Designing a Minibinder for a Rhodohalobacter DUF952 Protein

The target is a DUF952 domain-containing protein from Rhodohalobacter, possibly represented here by a single domain.

Target sequence: MSSNLIFHAVSKRNWNEFNKGGFYNPEGSKYDDGIVCVNANQLKDYINQNFKGRRQVLVLVIDKLRLIPKTVYEKEKQIYLIKDRINMDAILDKIYVKPNEEGVFDIEITED

Starting 70-residue binder: QEEELRSELRFFYSRDRDGNYIFRGFRITRRGNRIRYHLVGILRNHDEEEFRRAVRRLEEELRREFLAAQ

Modelled complex:
């Protein structure tokens, strides 16, 4: 049974910068293809690959059913790309994650 | 010292592409970096009045079950 939840990882600094006017609207050329989200079972690996050395990562819990912008699933990379700014009411929760003593983000999200 | 187990009950309301009304109830449990989303209720209905009546009943039931599990 589909949960319709997808997950976006961002630094707290960038969240504060891009969270304005009722939207999460990241800027920069790295977002030209869209805002990257992953399924729960990919989140730990994604964070540890992309946020190594950070003291904290913010995970946005996003409901695909409430998303206004178009979302595309890229099968080869197994990621979702949200093609425009994210309406705030699609962000259901924010999870603050810190690394363990080994510097690993050992976050686990399960859906059942 | 020990990570505290936390739980909450969250209700989400949405529409699908066909215009159906959708309700989802999640019990969310957390211990440190381990988070579990348990889908504990779901309703889908094209009729708003039937949906609202069913949701009202289900919300009461889910709240009762959540409090009893505390």
């Amino acid at each position: 049974m589909s949960s319709n939840l997808i997950f976006h990882a961002v630094s707290k600094r960038n969240w504060n910068e891009f969270n304005k006017g009722g939207f999460y609207n990241p800027e920069g050329s790295k977002y030209d293809d869209g805002i990257v989200c992953v399924n729960a079972n990919q989140l730990k690996d994604y964070i540890n690959q992309n946020f190594k050395g950070r003291r904290q990562v913010l995970v946005l819990v996003i409901d695909k059913l409430r998303l206004i912008p178009k979302t595309v699933y890229e099968k080869e990379k197994q990621i979702y790309l949200i093609k425009d700014r994210i309406n705030m009411d699609a962000i259901l929760d924010k999870i603050y994650v810190k690394p363990n003593e080994e510097g690993v983000f050992d976050i686990e999200i399960t859906e059942d | 010292q020990e990570e505290e187990l936390r739980s909450e009950l969250r209700f989400f309301y949405s529409r699908d592409r066909d215009g159906n009304y959708i309700f989802r109830g999640f019990r969310i449990t957390r211990r440190g970096n381990r988070i579990r989303y348990h889908l504990v209720g779901i309703l889908r209905n094209h009729d708003e009045e039937e949906f609202r009546r069913a949701v009202r009943r289900l919300e009461e039931e889910l709240r009762r079950e959540f409090l009893a599990a505390q």

The site includes a target strand running from E108 to D112, the nonpolar side chains L5, V61, L92 and I95, and a short helix carrying L65 and R66. The binder's third strand pairs with that target strand, while its first two strands reach the helix. All structures and outcomes here are computed predictions, untested by experiment. Each step is compared with the parent sequence, the best design so far.

The first step changes Y to A at position 13 and R to Q at position 34. Predicted binding is weaker. The binder's Q34 rests more closely against target E108, but position 13 loses its backbone hydrogen bond to target R66, which may be the larger effect.

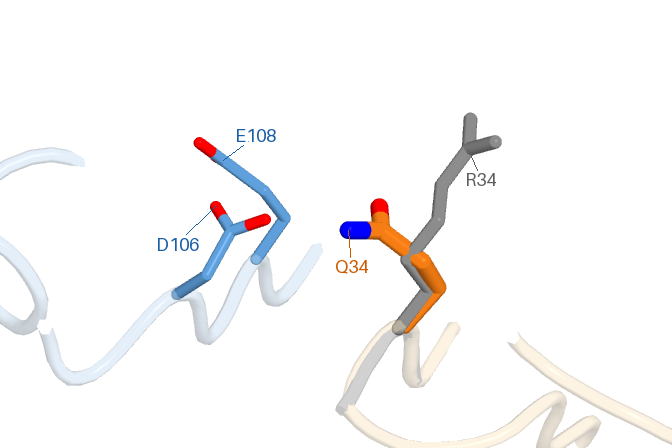
R to Q at position 34 beside target D106 and E108, with the old side chain gray, the new one orange and target residues blue. Here and below, any dashes link polar atoms that lie close in one sampled model; the text counts only contacts that most of the models share.

Substituting R to K at position 24 and L to I at position 39 is predicted to destabilize the complex. Lysine preserves the salt bridge to target D63 but no longer lies against L65, and isoleucine loses contact with target M1. Keeping the charge apparently does not make up for lost packing.

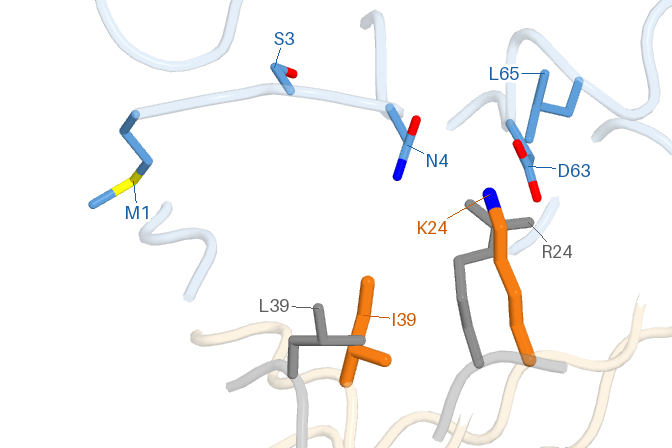
R to K at position 24 and L to I at position 39, with target M1, D63 and L65.

With I to P at position 35 and R to K at position 36, predicted binding is far weaker. No reliable bound arrangement emerges. The binder's I35 had formed backbone hydrogen bonds with target E108 and T110, and R36 a salt bridge with D112. Proline lacks an amide hydrogen, so broken strand pairing is the likely cause, although the lysine may contribute.

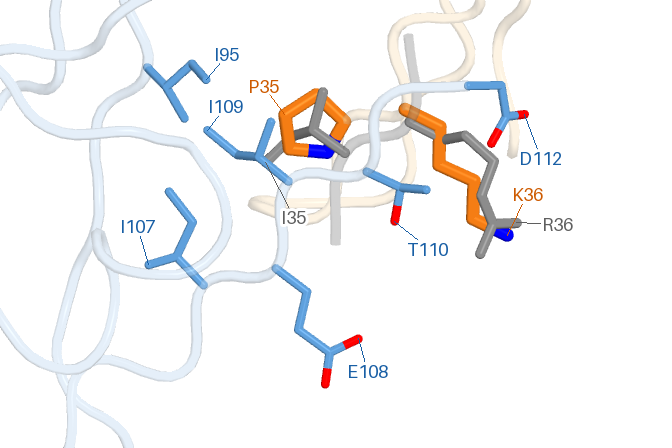
I to P at position 35 and R to K at position 36, with target I95 and I107 through T110.

Changing R to A at position 15 and F to H at position 26 weakens predicted binding. The old side chains only graze target L65 and L5, respectively, and the new ones make no lasting contact. Such faint contacts do not readily explain the result.

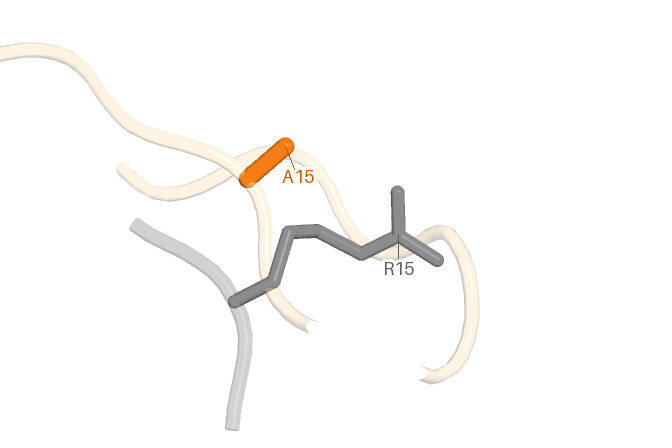
R to A at position 15, with no target residue near enough to draw.

The next step, Y to I at position 37 with L to N at position 39, is predicted to destabilize the complex. Isoleucine keeps the strand pairing and touches target L5 and I109, but no longer reaches V61. Asparagine gives up target M1. Both substitutions plausibly leave nonpolar surface less well covered.

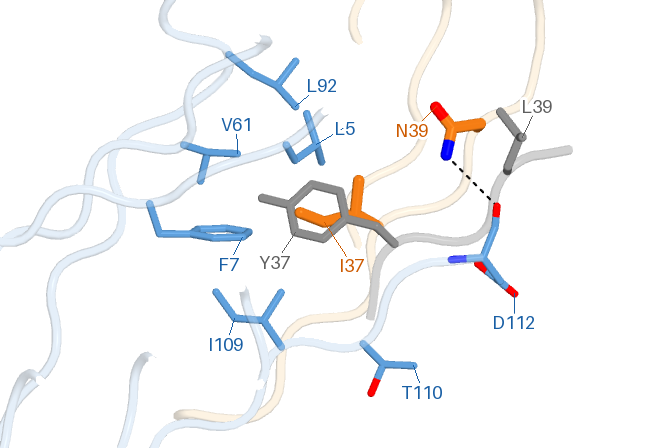
Y to I at position 37 and L to N at position 39, with target L5, V61, I109 and D112.

Predicted binding is weaker with R to L at position 10 and L to R at position 39. The new arginine still lies against target M1, but leucine's side chain cannot replace the hydrogen bond from binder R10 to the backbone of target L92.

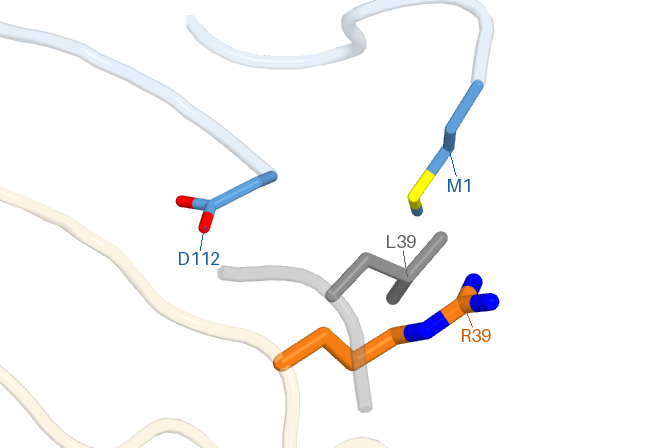
L to R at position 39, with target M1 and D112.

Replacing R with V at position 24 and R with T at position 36 is predicted to destabilize the complex. These short, neutral side chains forfeit salt bridges to target D63 and D112, and binder I35 loses contact with target I107 and I109. The long, positive arginines appear better suited to these acidic neighbors.

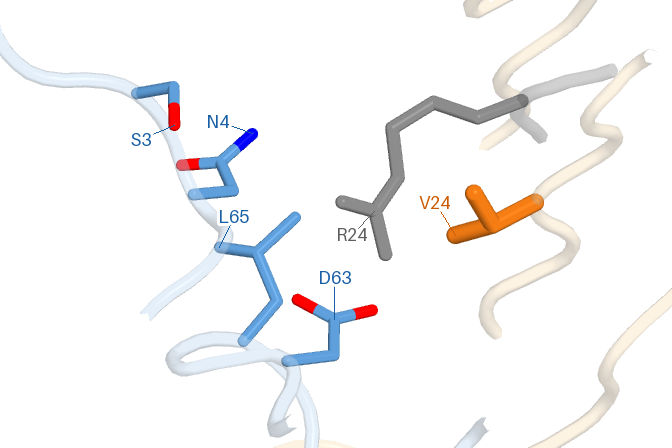
R to V at position 24, with target N4, D63 and L65.

With S to G at position 14 and I to L at position 42, predicted binding is stronger, and this becomes the parent sequence. L42 meets target M1, where isoleucine had no stable contact. Glycine only brushes target R66, but its flexibility may help binder R17 form a new hydrogen bond to the backbone of target I68. The gain comes despite losing hydrogen bonds from binder R10 and N33 to target L92 and D106.

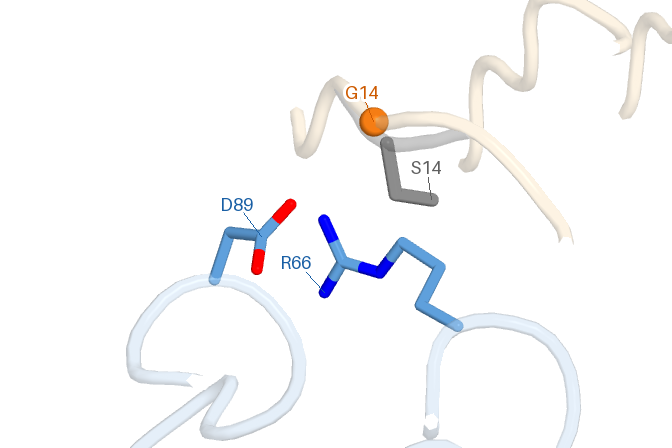
S to G at position 14, with the old binder overlaid on the new pose beside target R66 and D89.

Substituting N to L at position 33 and R to I at position 44 is predicted to stabilize the complex, and both are carried forward. In its loop, L33 keeps asparagine's contacts with target D106, I107 and E108. I44 adds nonpolar packing against target L65, and binder R34 gains a salt bridge and a hydrogen bond to target D106. These additions may outweigh the lost contact between L42 and target M1.

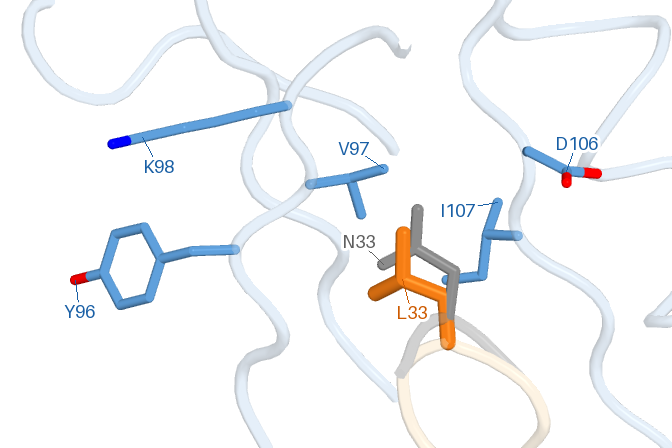
N to L at position 33, with target V97, D106 and I107.

Changing R to E at position 15 and I to M at position 35 gives weaker predicted binding. Position 15 still only skims target R66, and methionine retains both strand pairing and contact with target I95. The cost may be indirect, since binder R34 loses its bonds to target D106.

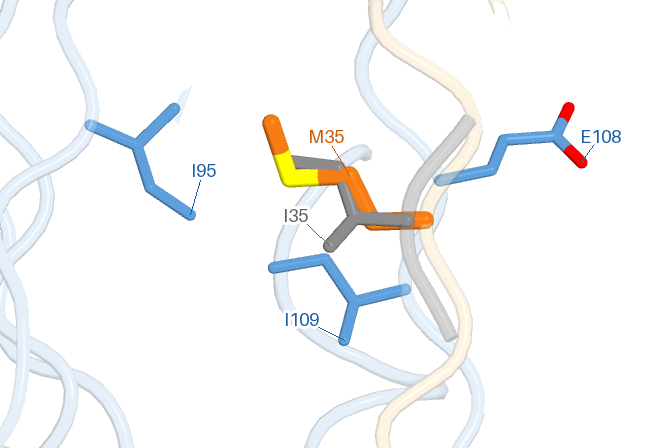
I to M at position 35, with target I95, E108 and I109.

The step combining D to S at position 16 and H to V at position 38 leaves predicted binding essentially unchanged, so the parent sequence stays. Position 16 remains at the fringe near target L65, and valine rests against target D112 as histidine did. Neither original side chain seems essential here.

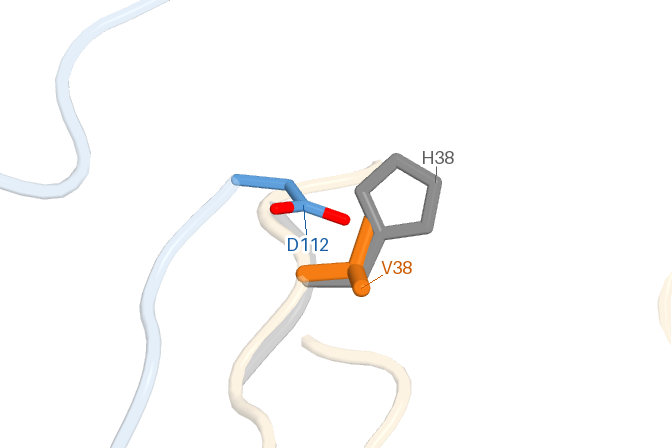
H to V at position 38, with target D112.

With Y to P at position 13 and D to T at position 16, the complex is predicted to be more stable, and both substitutions are kept. Proline retains the backbone hydrogen bond to target R66, which its carbonyl can accept, while threonine makes only glancing contacts. Binder F12 and R17 gain backbone hydrogen bonds to target R66 and L65. Proline's rigidity may hold this stretch in a favorable shape, though threonine's share is unknown.

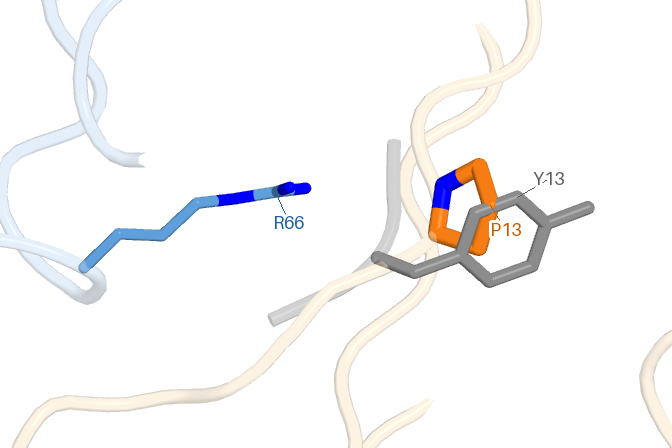
Y to P at position 13, with target R66.

Changing P to Y at position 13, along with I to L at position 22, weakens predicted binding. Leucine covers target L65 and R66 as isoleucine did, but tyrosine loses the backbone hydrogen bond to R66. This fits a role for proline in positioning the backbone, without isolating it.

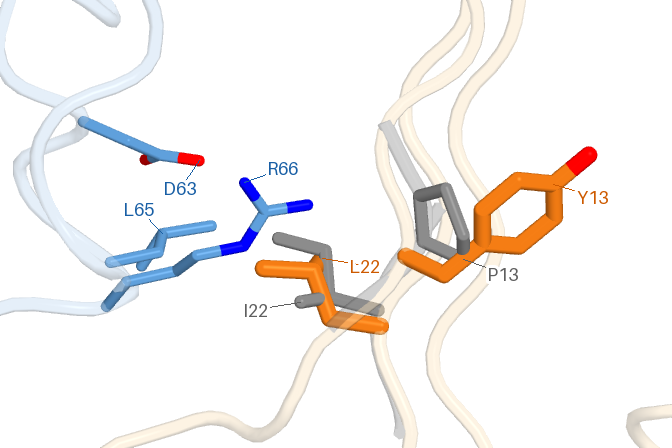
I to L at position 22 and P to Y at position 13, with target D63, L65 and R66.

The combination of G to N at position 14 and L to I at position 33 is predicted to destabilize the complex severely. Asparagine contacts target R66 and hydrogen bonds to D89, but binder P13 and R17 lose their backbone bonds to the target helix. Isoleucine also misses target V97, which leucine touches in the parent sequence. The added side chain at position 14 may displace the surrounding backbone.

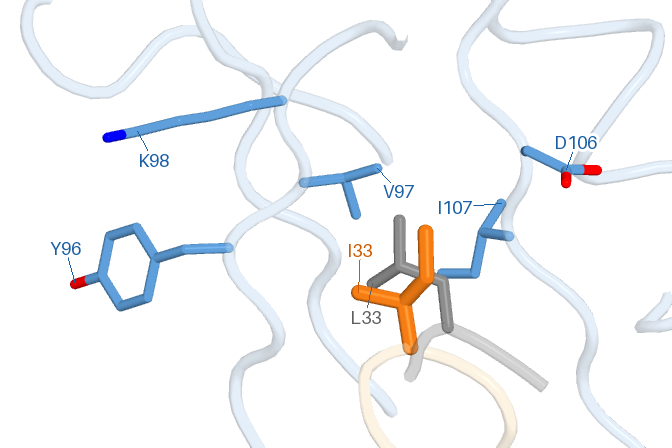
L to I at position 33, with target V97, D106 and I107.

Predicted binding is weaker with F to E at position 12 and L to N at position 39. Glutamate trades a backbone hydrogen bond to target R66 for a salt bridge, and asparagine adds hydrogen bonds to target E111 and D112. Exposed polar pairs compete with water and may not repay the loss of nonpolar side chains, particularly beside target L92.

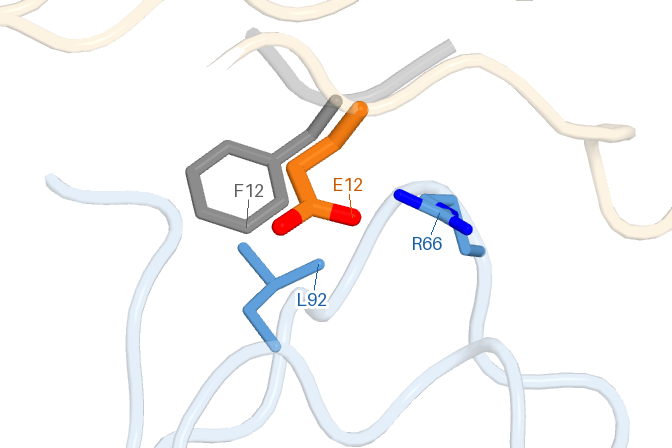
F to E at position 12, with target R66 and L92.

Substituting F to I at position 12 and R to K at position 30 is predicted to destabilize the complex. Isoleucine keeps the contacts with target R66 and L92, and lysine gains a salt bridge to target D93. However, binder R17 loses its backbone bond to target L65, and I22 its packing against R66, suggesting a poorer fit around the helix.

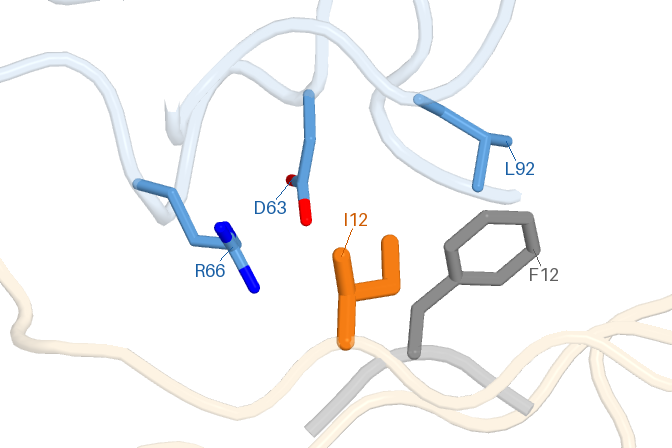
F to I at position 12, with target D63, R66 and L92.

The best design carries P13, G14, T16, L33, L42 and I44. It has a confidently modelled interface and is predicted to bind far more strongly than the starting binder.

Final sequence: QEEELRSELRFFPGRTRDGNYIFRGFRITRRGLRIRYHLVGLLINHDEEEFRRAVRRLEEELRREFLAAQ

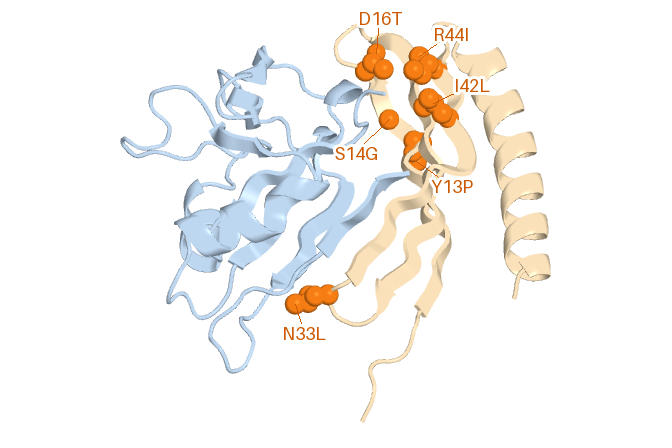
The final complex, with the target pale blue, the binder pale orange and side chains that differ from the start as orange spheres.

Because substitutions came in pairs, individual preferences remain inferences. The predictions favor an unbroken binder strand at positions 33 to 39, paired with target E108, T110 and D112. Nonpolar side chains suit its packing positions: L33 against target V97 and I107, I35 against I95, and the large aromatic Y37 across L5, V61 and I109. Arginines at binder positions 24, 34 and 36 complement the target's acidic D63, D106, E108 and D112.

Near the target helix, the predictions favor F12, a rigid P13 and a minimal G14, with backbone bonds from positions 12, 13 and 17 to target R66 and L65, and nonpolar packing from I22. They disfavor proline within the paired strand, smaller side chains at positions 24 and 37, and new polar contacts gained at the expense of those backbone bonds.